# Side-chain replacements in an antibody Fv designed against an acyl carrier protein

The target is an acyl carrier protein from Bacteroidota.

Target sequence: MQKEVIVSKVNEFLIDEFEIESSQLSPDALLKDDLGIESLDFVDIAVIVEKEFGVKVVGEEVAGVRTVDDLYDYIYNKLNKN

Starting Fv, numbered sequentially along each chain: VH: QVQLQESGPGLVKPSETLSLTCTVSGFSLTNTQIHWVRQAPGKGLEWLGVISNSGDADYNTPFTSRLTISVDTSKNQFSLKLSSVTAADTAVYYCARLRVRAGLHWGQGTLVTVSS VL: EIVLTQSPDFQSVTPKEKVTITCRASQSVKIFLHWYQQKPDQSPKLLIKHASYLMSGIPSRFSGSGSGTDFTLTINSLEAEDAATYYCQQYYSDRWTFGQGTKLEIK

Predicted structure:
């Protein structure tokens, strides 16, 4: 799956499920400090990611996911392992 | 504010077609699926089918010959038609949307009674 | 089709006792299972999402556990207002299925 498709799908669920405005979504936006996504919200994000992409989100692996781009890259790397 | 509102006739005669509308507001229809669920009096919850905003529908197997679900995105309306009804189709009918964060967002439901 | 089978169908329970309700799926649904409470003449109310995550505003006496095929809803100290019918629902598939329901009554 191409990164552009991942970006589009992730932005859509952030807007729809978390009521984030598209103007807040830049690759360097911080999920917590800029978008207000808290640790408990990652439960819902993990569920959405698994259903949308078929990627199982592993809690230890997402500790370093801090920006919107980090989330895109996490999904991309899980889908496109060599 | 997300809202789903079912509407339709409260009474339908046997052998006729039951028609319901679900009007939605407060959210984008992009990538939206609307499900229909019913509950006969004193009985459990029964999934009827699902439709996407593109019009792609899937139906529970017992209903494939009688059930049509459709969408009019210009009106934010989803419709259900169930043909050849009998008393067994008497139920409260719900439209519902899956919100992963909030779970199922249900309409208030509308009772349809099938009676002569 | 993913069949969900709840146990028990009905239970009469003394207040302050622990209640356990099970839901078994005919195939794995991972953690994609919800628990609902329904009181007479009301729509179902979501108690627990994703098998184990308690919804905001739901008393802490409610808890859920399980993954795959075997799931449990627990009410640690039953209160009178907990008399209701409880349903599990899988959303692993877009073709939803529900358990048949468990009715709890207070003695």

All structures and effects on binding described here are computed predictions, not laboratory measurements.

## 1. Light-chain F32→L

Light-chain F32, in CDR-L1, rests against target V47, E50 and K51. For the F32→L variant, predicted binding strength shrinks sharply. The candidate has no reliable pose, which suggests that leucine cannot cover this helical patch as the broad ring does. The starting Fv remains the working design.

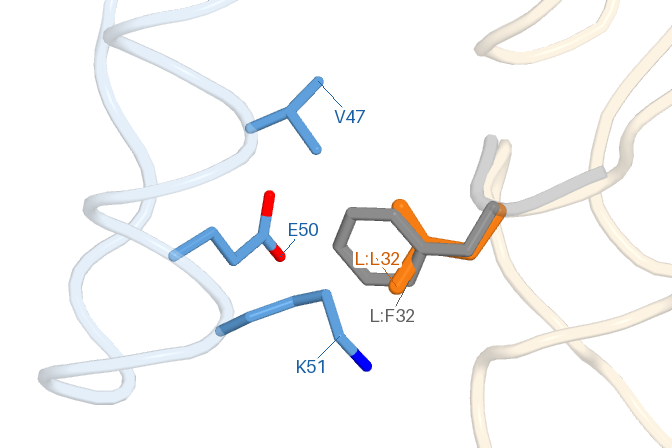
Light-chain F32→L laid onto the earlier pose, with the old side chain gray, the new one orange and target V47, E50 and K51 blue. The close-ups each come from a single predicted structure, whose polar contacts are dashed; some don't hold up in repeat predictions, and the text doesn't count them.

## 2. Heavy-chain R101→S / light-chain Y53→F

Heavy-chain R101, in CDR-H3, hydrogen-bonds to target E17, lies against F18 and D44, and forms a salt bridge with D41. Light-chain Y53, in CDR-L2, touches target V43. Relative to the working design, R101→S/Y53→F is predicted to be about neutral for binding, and it is not retained.

Serine loses target D41 and F18 but still bonds to E17, while phenylalanine keeps the V43 contact. Heavy-chain R99 gains a bond to the target E17 backbone, possibly offsetting the lost salt bridge.

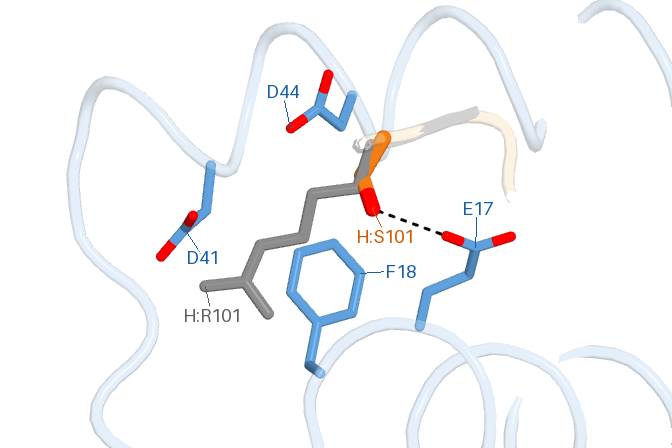
Heavy-chain R101→S with target E17, F18, D41 and D44.

## 3. Heavy-chain L98→F/V100→I

In CDR-H3, L98 only grazes target E17, while V100 bonds to that residue through its backbone and contacts target D44, V47 and I48. The binder is changed by L98→F/V100→I. What follows is a large predicted enhancement of binding, and both replacements enter the working design.

Phenylalanine makes no steady target contact; isoleucine keeps the backbone bond and sits against target E17 and I48. Heavy-chain R97 and R99 gain salt bridges to target E19. R99 also gives up its bridge to target E17 and shifts its hydrogen bond from the D16 backbone to that of E17, while heavy-chain N31 releases target E12. The bulkier pair may reseat the loop, but neither replacement can be credited alone.

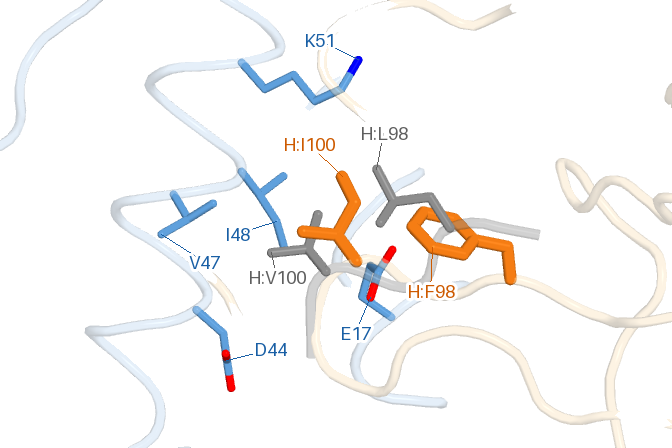
Heavy-chain L98→F/V100→I with target E17, D44, V47, I48 and K51.

## 4. Heavy-chain R101→H / light-chain Y92→F

Heavy-chain R101 now pairs with both D41 and D44 of the target, and light-chain Y92, in CDR-L3, bonds through its backbone to target K51. For the R101→H/Y92→F variant, modelled binding strength shrinks, so the candidate is set aside.

Histidine hydrogen-bonds to target D44 but forms neither salt bridge; phenylalanine keeps the backbone bond. Among other shifts, heavy-chain R97 loses target E19 and light-chain Y91 loses target V47. Since serine is tolerated at heavy-chain 101 in candidate 2, lost charge alone is a doubtful explanation.

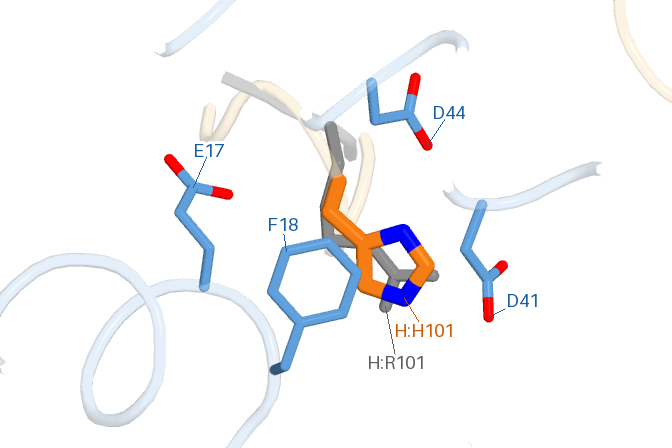
Heavy-chain R101→H with target E17, F18, D41 and D44.

## 5. Heavy-chain R99→P

Heavy-chain R99, in CDR-H3, lies along target E17, bonds to its backbone and pairs with target E19. R99→P is expected to be strongly detrimental to binding, and the working design stands.

Proline keeps only the packing against target E17, and heavy-chain R97 also loses its bridge to target E19. Proline lacks both charge and hydrogen-bond donors, and its ring may distort the loop.

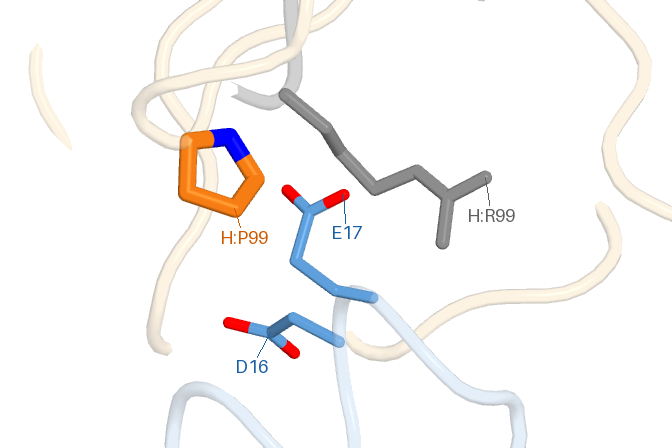
Heavy-chain R99→P with target D16 and E17, the old binder laid onto the new pose.

## 6. Heavy-chain R97→P/R99→Y

In CDR-H3, R97 forms salt bridges with target D16 and E19, while its neighbour R99 engages target E17 and E19. The binder is changed by R97→P/R99→Y. Severe impairment of predicted binding follows, and both arginines stay.

Proline has no lasting target contact, and tyrosine merely leans on target E17. Removing both positive charges probably leaves this acidic stretch without partners, although an altered loop shape could contribute.

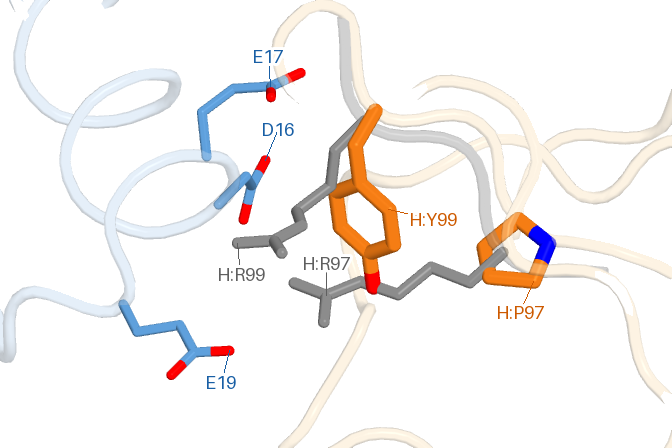
Heavy-chain R97→P/R99→Y with target D16, E17 and E19.

## 7. Light-chain Y91→L

Light-chain Y91, in CDR-L3, presses against target V47 and K51 and bonds to the lysine through its backbone. For the Y91→L variant, computed binding strength falls steeply, and tyrosine is kept.

No dependable pose emerges. Leucine may be a poor substitute for a flat ring that spans both the valine and the lysine's hydrocarbon stem.

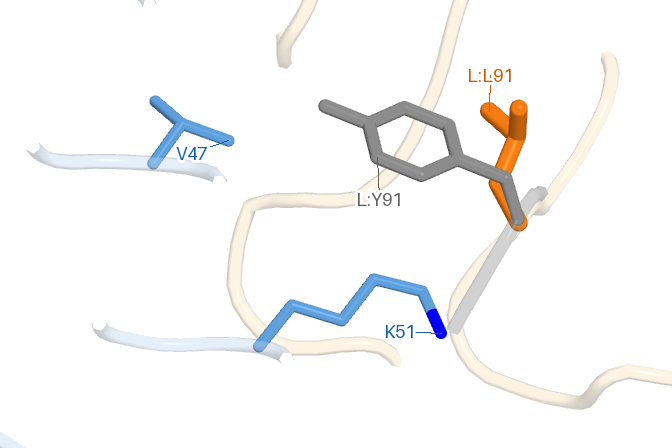
Light-chain Y91→L laid onto the earlier pose, with target V47 and K51.

## 8. Light-chain Y53→F

Light-chain Y53, which contacts target V43, is here replaced alone. Y53→F is predicted to be roughly neutral for binding and is not carried forward.

Phenylalanine makes the same contact, suggesting that the ring does the packing and the hydroxyl adds little.

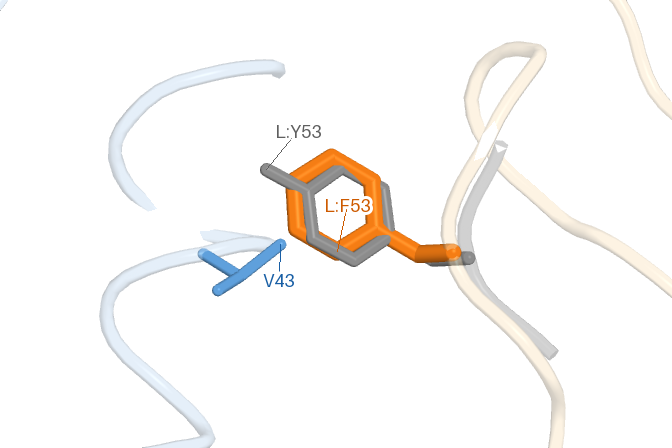
Light-chain Y53→F with target V43.

## 9. Heavy-chain T32→L

Heavy-chain T32, in CDR-H1, hydrogen-bonds to target D16. The binder is changed by T32→L. What follows for modelled binding is a large enhancement, and this candidate becomes the working design.

Leucine gives up the bond and has no steady target contact, so the contacts do not explain the gain. Better packing within the antibody is one possibility.

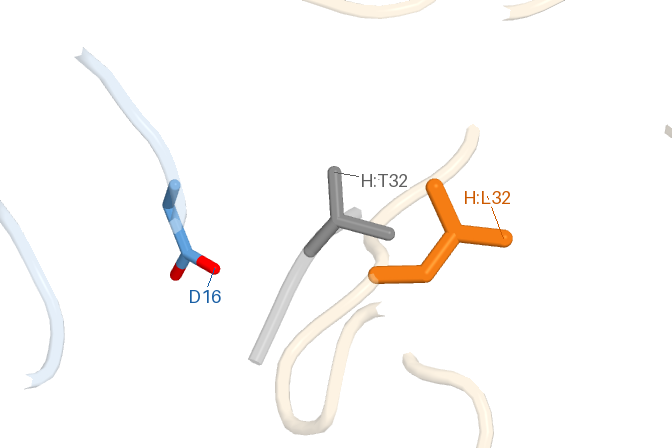
Heavy-chain T32→L with target D16.

## 10. Heavy-chain I100→N / light-chain Y91→L

Heavy-chain I100 sits against target E17 and I48, and light-chain Y91 against target V47 and K51. For the I100→N/Y91→L variant, expected binding strength shrinks greatly, and neither replacement is kept.

The complex cannot be placed with confidence. A polar asparagine may suit target I48 poorly, but light-chain Y91→L alone has a similar effect in candidate 7, so the asparagine's share is unknown.

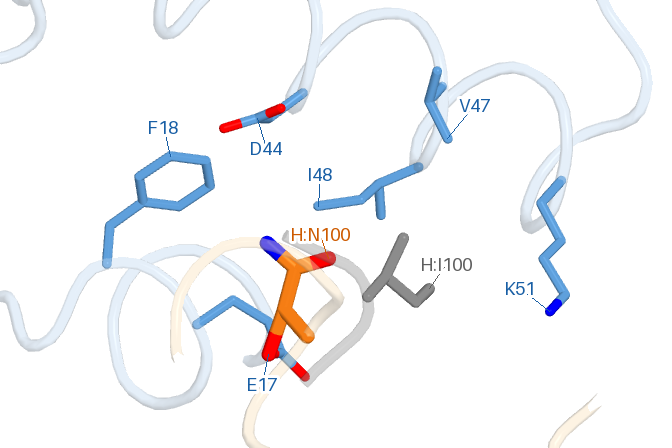
Heavy-chain I100→N with target E17, F18, D44, V47, I48 and K51.

## 11. Light-chain I31→T/Y92→Q

Light-chain I31, in CDR-L1, just brushes target V47, and light-chain Y92 makes its backbone bond to target K51. Relative to the working design, I31→T/Y92→Q is predicted to be detrimental to binding and is dropped.

Threonine has no persistent target contact, and glutamine only skims target K51. An aromatic side chain may help position the backbone for that bond, though either replacement could cause the decline.

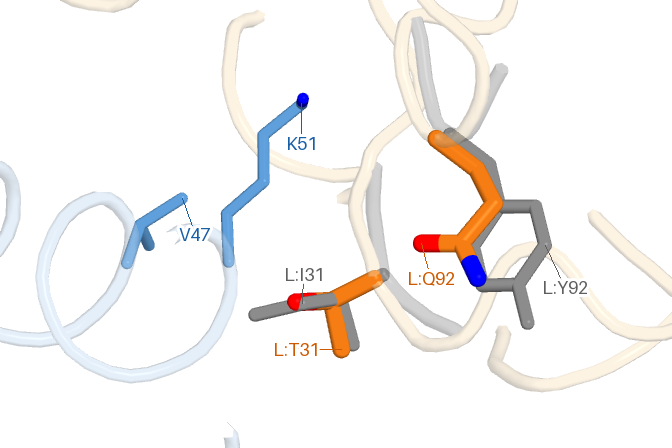
Light-chain I31→T/Y92→Q with target V47 and K51.

## 12. Light-chain V29→I/W96→L

Neither V29 in CDR-L1 nor W96 in CDR-L3 contacts the target steadily. The binder is changed by V29→I/W96→L. Predicted binding is enhanced, and both replacements join the working design.

The new residues also lack steady target contacts, leaving the gain unexplained. One or both may adjust the loops that carry light-chain F32 and Y91.

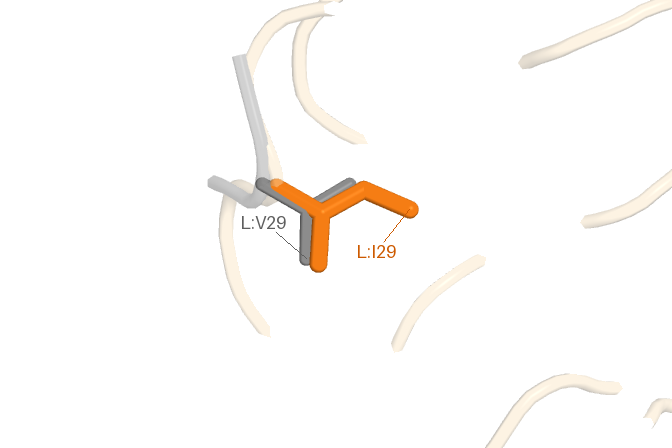
Light-chain V29→I, with no target residue near enough to draw.

## 13. Heavy-chain T30→A / light-chain Y91→L

Heavy-chain T30, in CDR-H1, touches target I15 and bonds to target D16 through both backbone and side chain. Light-chain Y91 still covers target V47 and K51. For the T30→A/Y91→L variant, computed binding strength declines, and the working design is unchanged.

Alanine retains target I15 but loses the D16 bonds. Leucine keeps the backbone bond to target K51 without the ring's packing, and heavy-chain I100 now reaches that lysine. Both losses plausibly matter, but their effects cannot be separated.

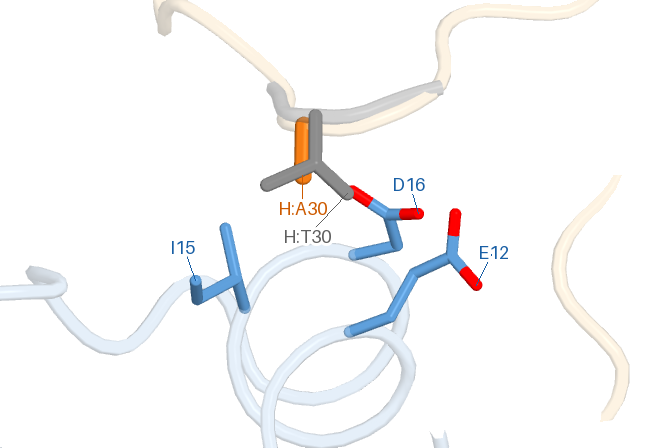
Heavy-chain T30→A with target E12, I15 and D16.

## 14. Heavy-chain F27→H

Heavy-chain F27, in CDR-H1, lies across target I15 and the target loop residues E19, I20 and E21. F27→H is expected to be about neutral for binding and is not adopted.

Histidine preserves the loop packing and hydrogen-bonds to target E21 and the I15 backbone. These polar contacts may balance the loss of hydrophobic surface.

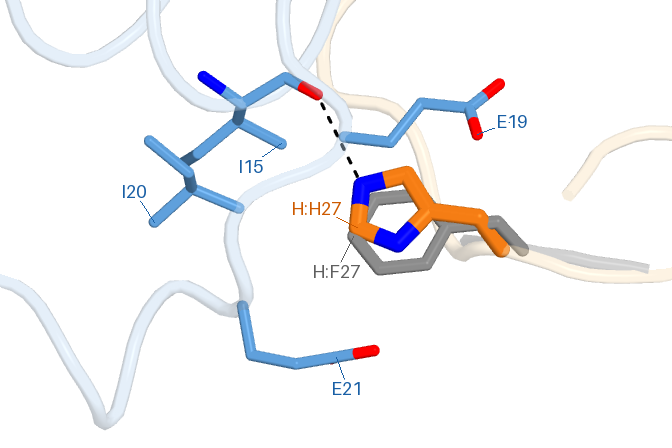
Heavy-chain F27→H with target I15, E19, I20 and E21.

## 15. Heavy-chain R99→L/L104→G

Heavy-chain R99 now rests on target E17 and bonds to its backbone; L104, also in CDR-H3, has no regular target contact. The binder is changed by R99→L/L104→G. Impairment of modelled binding follows, and the pair is set aside.

The new leucine keeps the packing but not the bond, and glycine makes no steady contact. Heavy-chain R97 loses target E19, while light-chain D94 gains a bridge to target K51. The arginine's polar group is probably missed, though glycine may also loosen the loop.

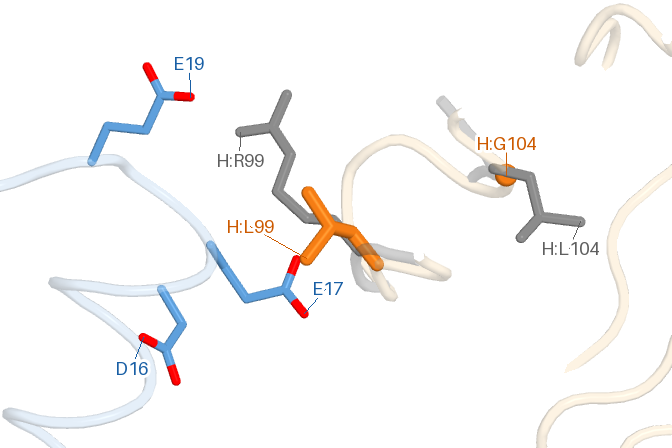
Heavy-chain R99→L/L104→G with target D16, E17 and E19.

## 16. Heavy-chain T30→S/F98→E

Heavy-chain T30 engages target I15 and D16, whereas heavy-chain F98 has no stable target partner. For the T30→S/F98→E variant, predicted binding strength shrinks, and neither replacement is retained.

Neither new residue holds a target contact. Threonine's methyl group may help seat its hydroxyl, and glutamate may disturb loop packing or be repelled by the acidic target.

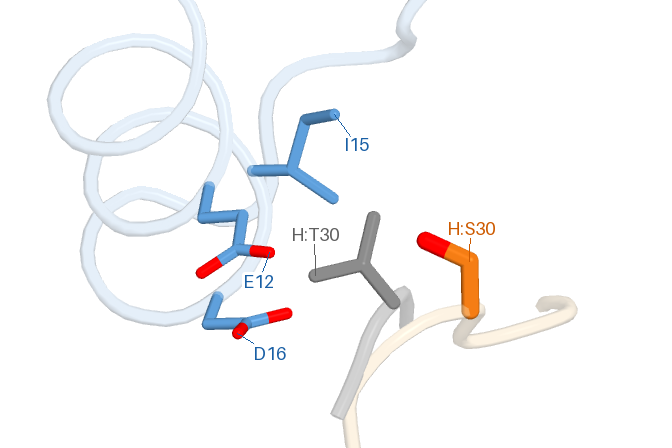
Heavy-chain T30→S with target E12, I15 and D16.

## The resulting design and what the target favors

Candidate 12 is the best overall, with a confidently modelled interface and far better predicted binding than the start. It carries heavy-chain T32→L/L98→F/V100→I and light-chain V29→I/W96→L.

Final sequence: VH: QVQLQESGPGLVKPSETLSLTCTVSGFSLTNLQIHWVRQAPGKGLEWLGVISNSGDADYNTPFTSRLTISVDTSKNQFSLKLSSVTAADTAVYYCARFRIRAGLHWGQGTLVTVSS VL: EIVLTQSPDFQSVTPKEKVTITCRASQSIKIFLHWYQQKPDQSPKLLIKHASYLMSGIPSRFSGSGSGTDFTLTINSLEAEDAATYYCQQYYSDRLTFGQGTKLEIK

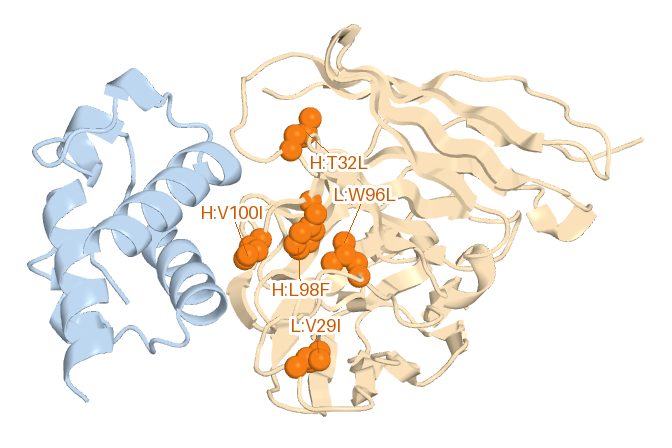
The whole final complex, with the target pale blue, the binder pale orange and side chains that differ from the start as orange spheres.

Along the target's acidic D16–E19 stretch, the predictions favor positive charge and hydrogen-bond donors: arginines at heavy-chain 97 and 99 and threonine at heavy-chain 30. Target D44 is met by light-chain K49 and H50 and by heavy-chain R101, which also reaches target D41, although serine is tolerated in that arginine's place in the starting design.

Around target V47 and K51, they favor aromatic rings at light-chain 32 and 91, with hydrophobic heavy-chain I100 against target I48. There is more latitude at light-chain 53 (tyrosine or phenylalanine) and heavy-chain 27 (phenylalanine or histidine). Hydrophobic residues without steady target contacts also appear to matter, most clearly leucine at heavy-chain 32.

The predictions disfavor leucine at light-chain 32 or 91 and proline at heavy-chain 99. On the weaker evidence of paired replacements, they also argue against removing heavy-chain R97, shortening heavy-chain T30, replacing light-chain Y92 or placing an acid at heavy-chain 98.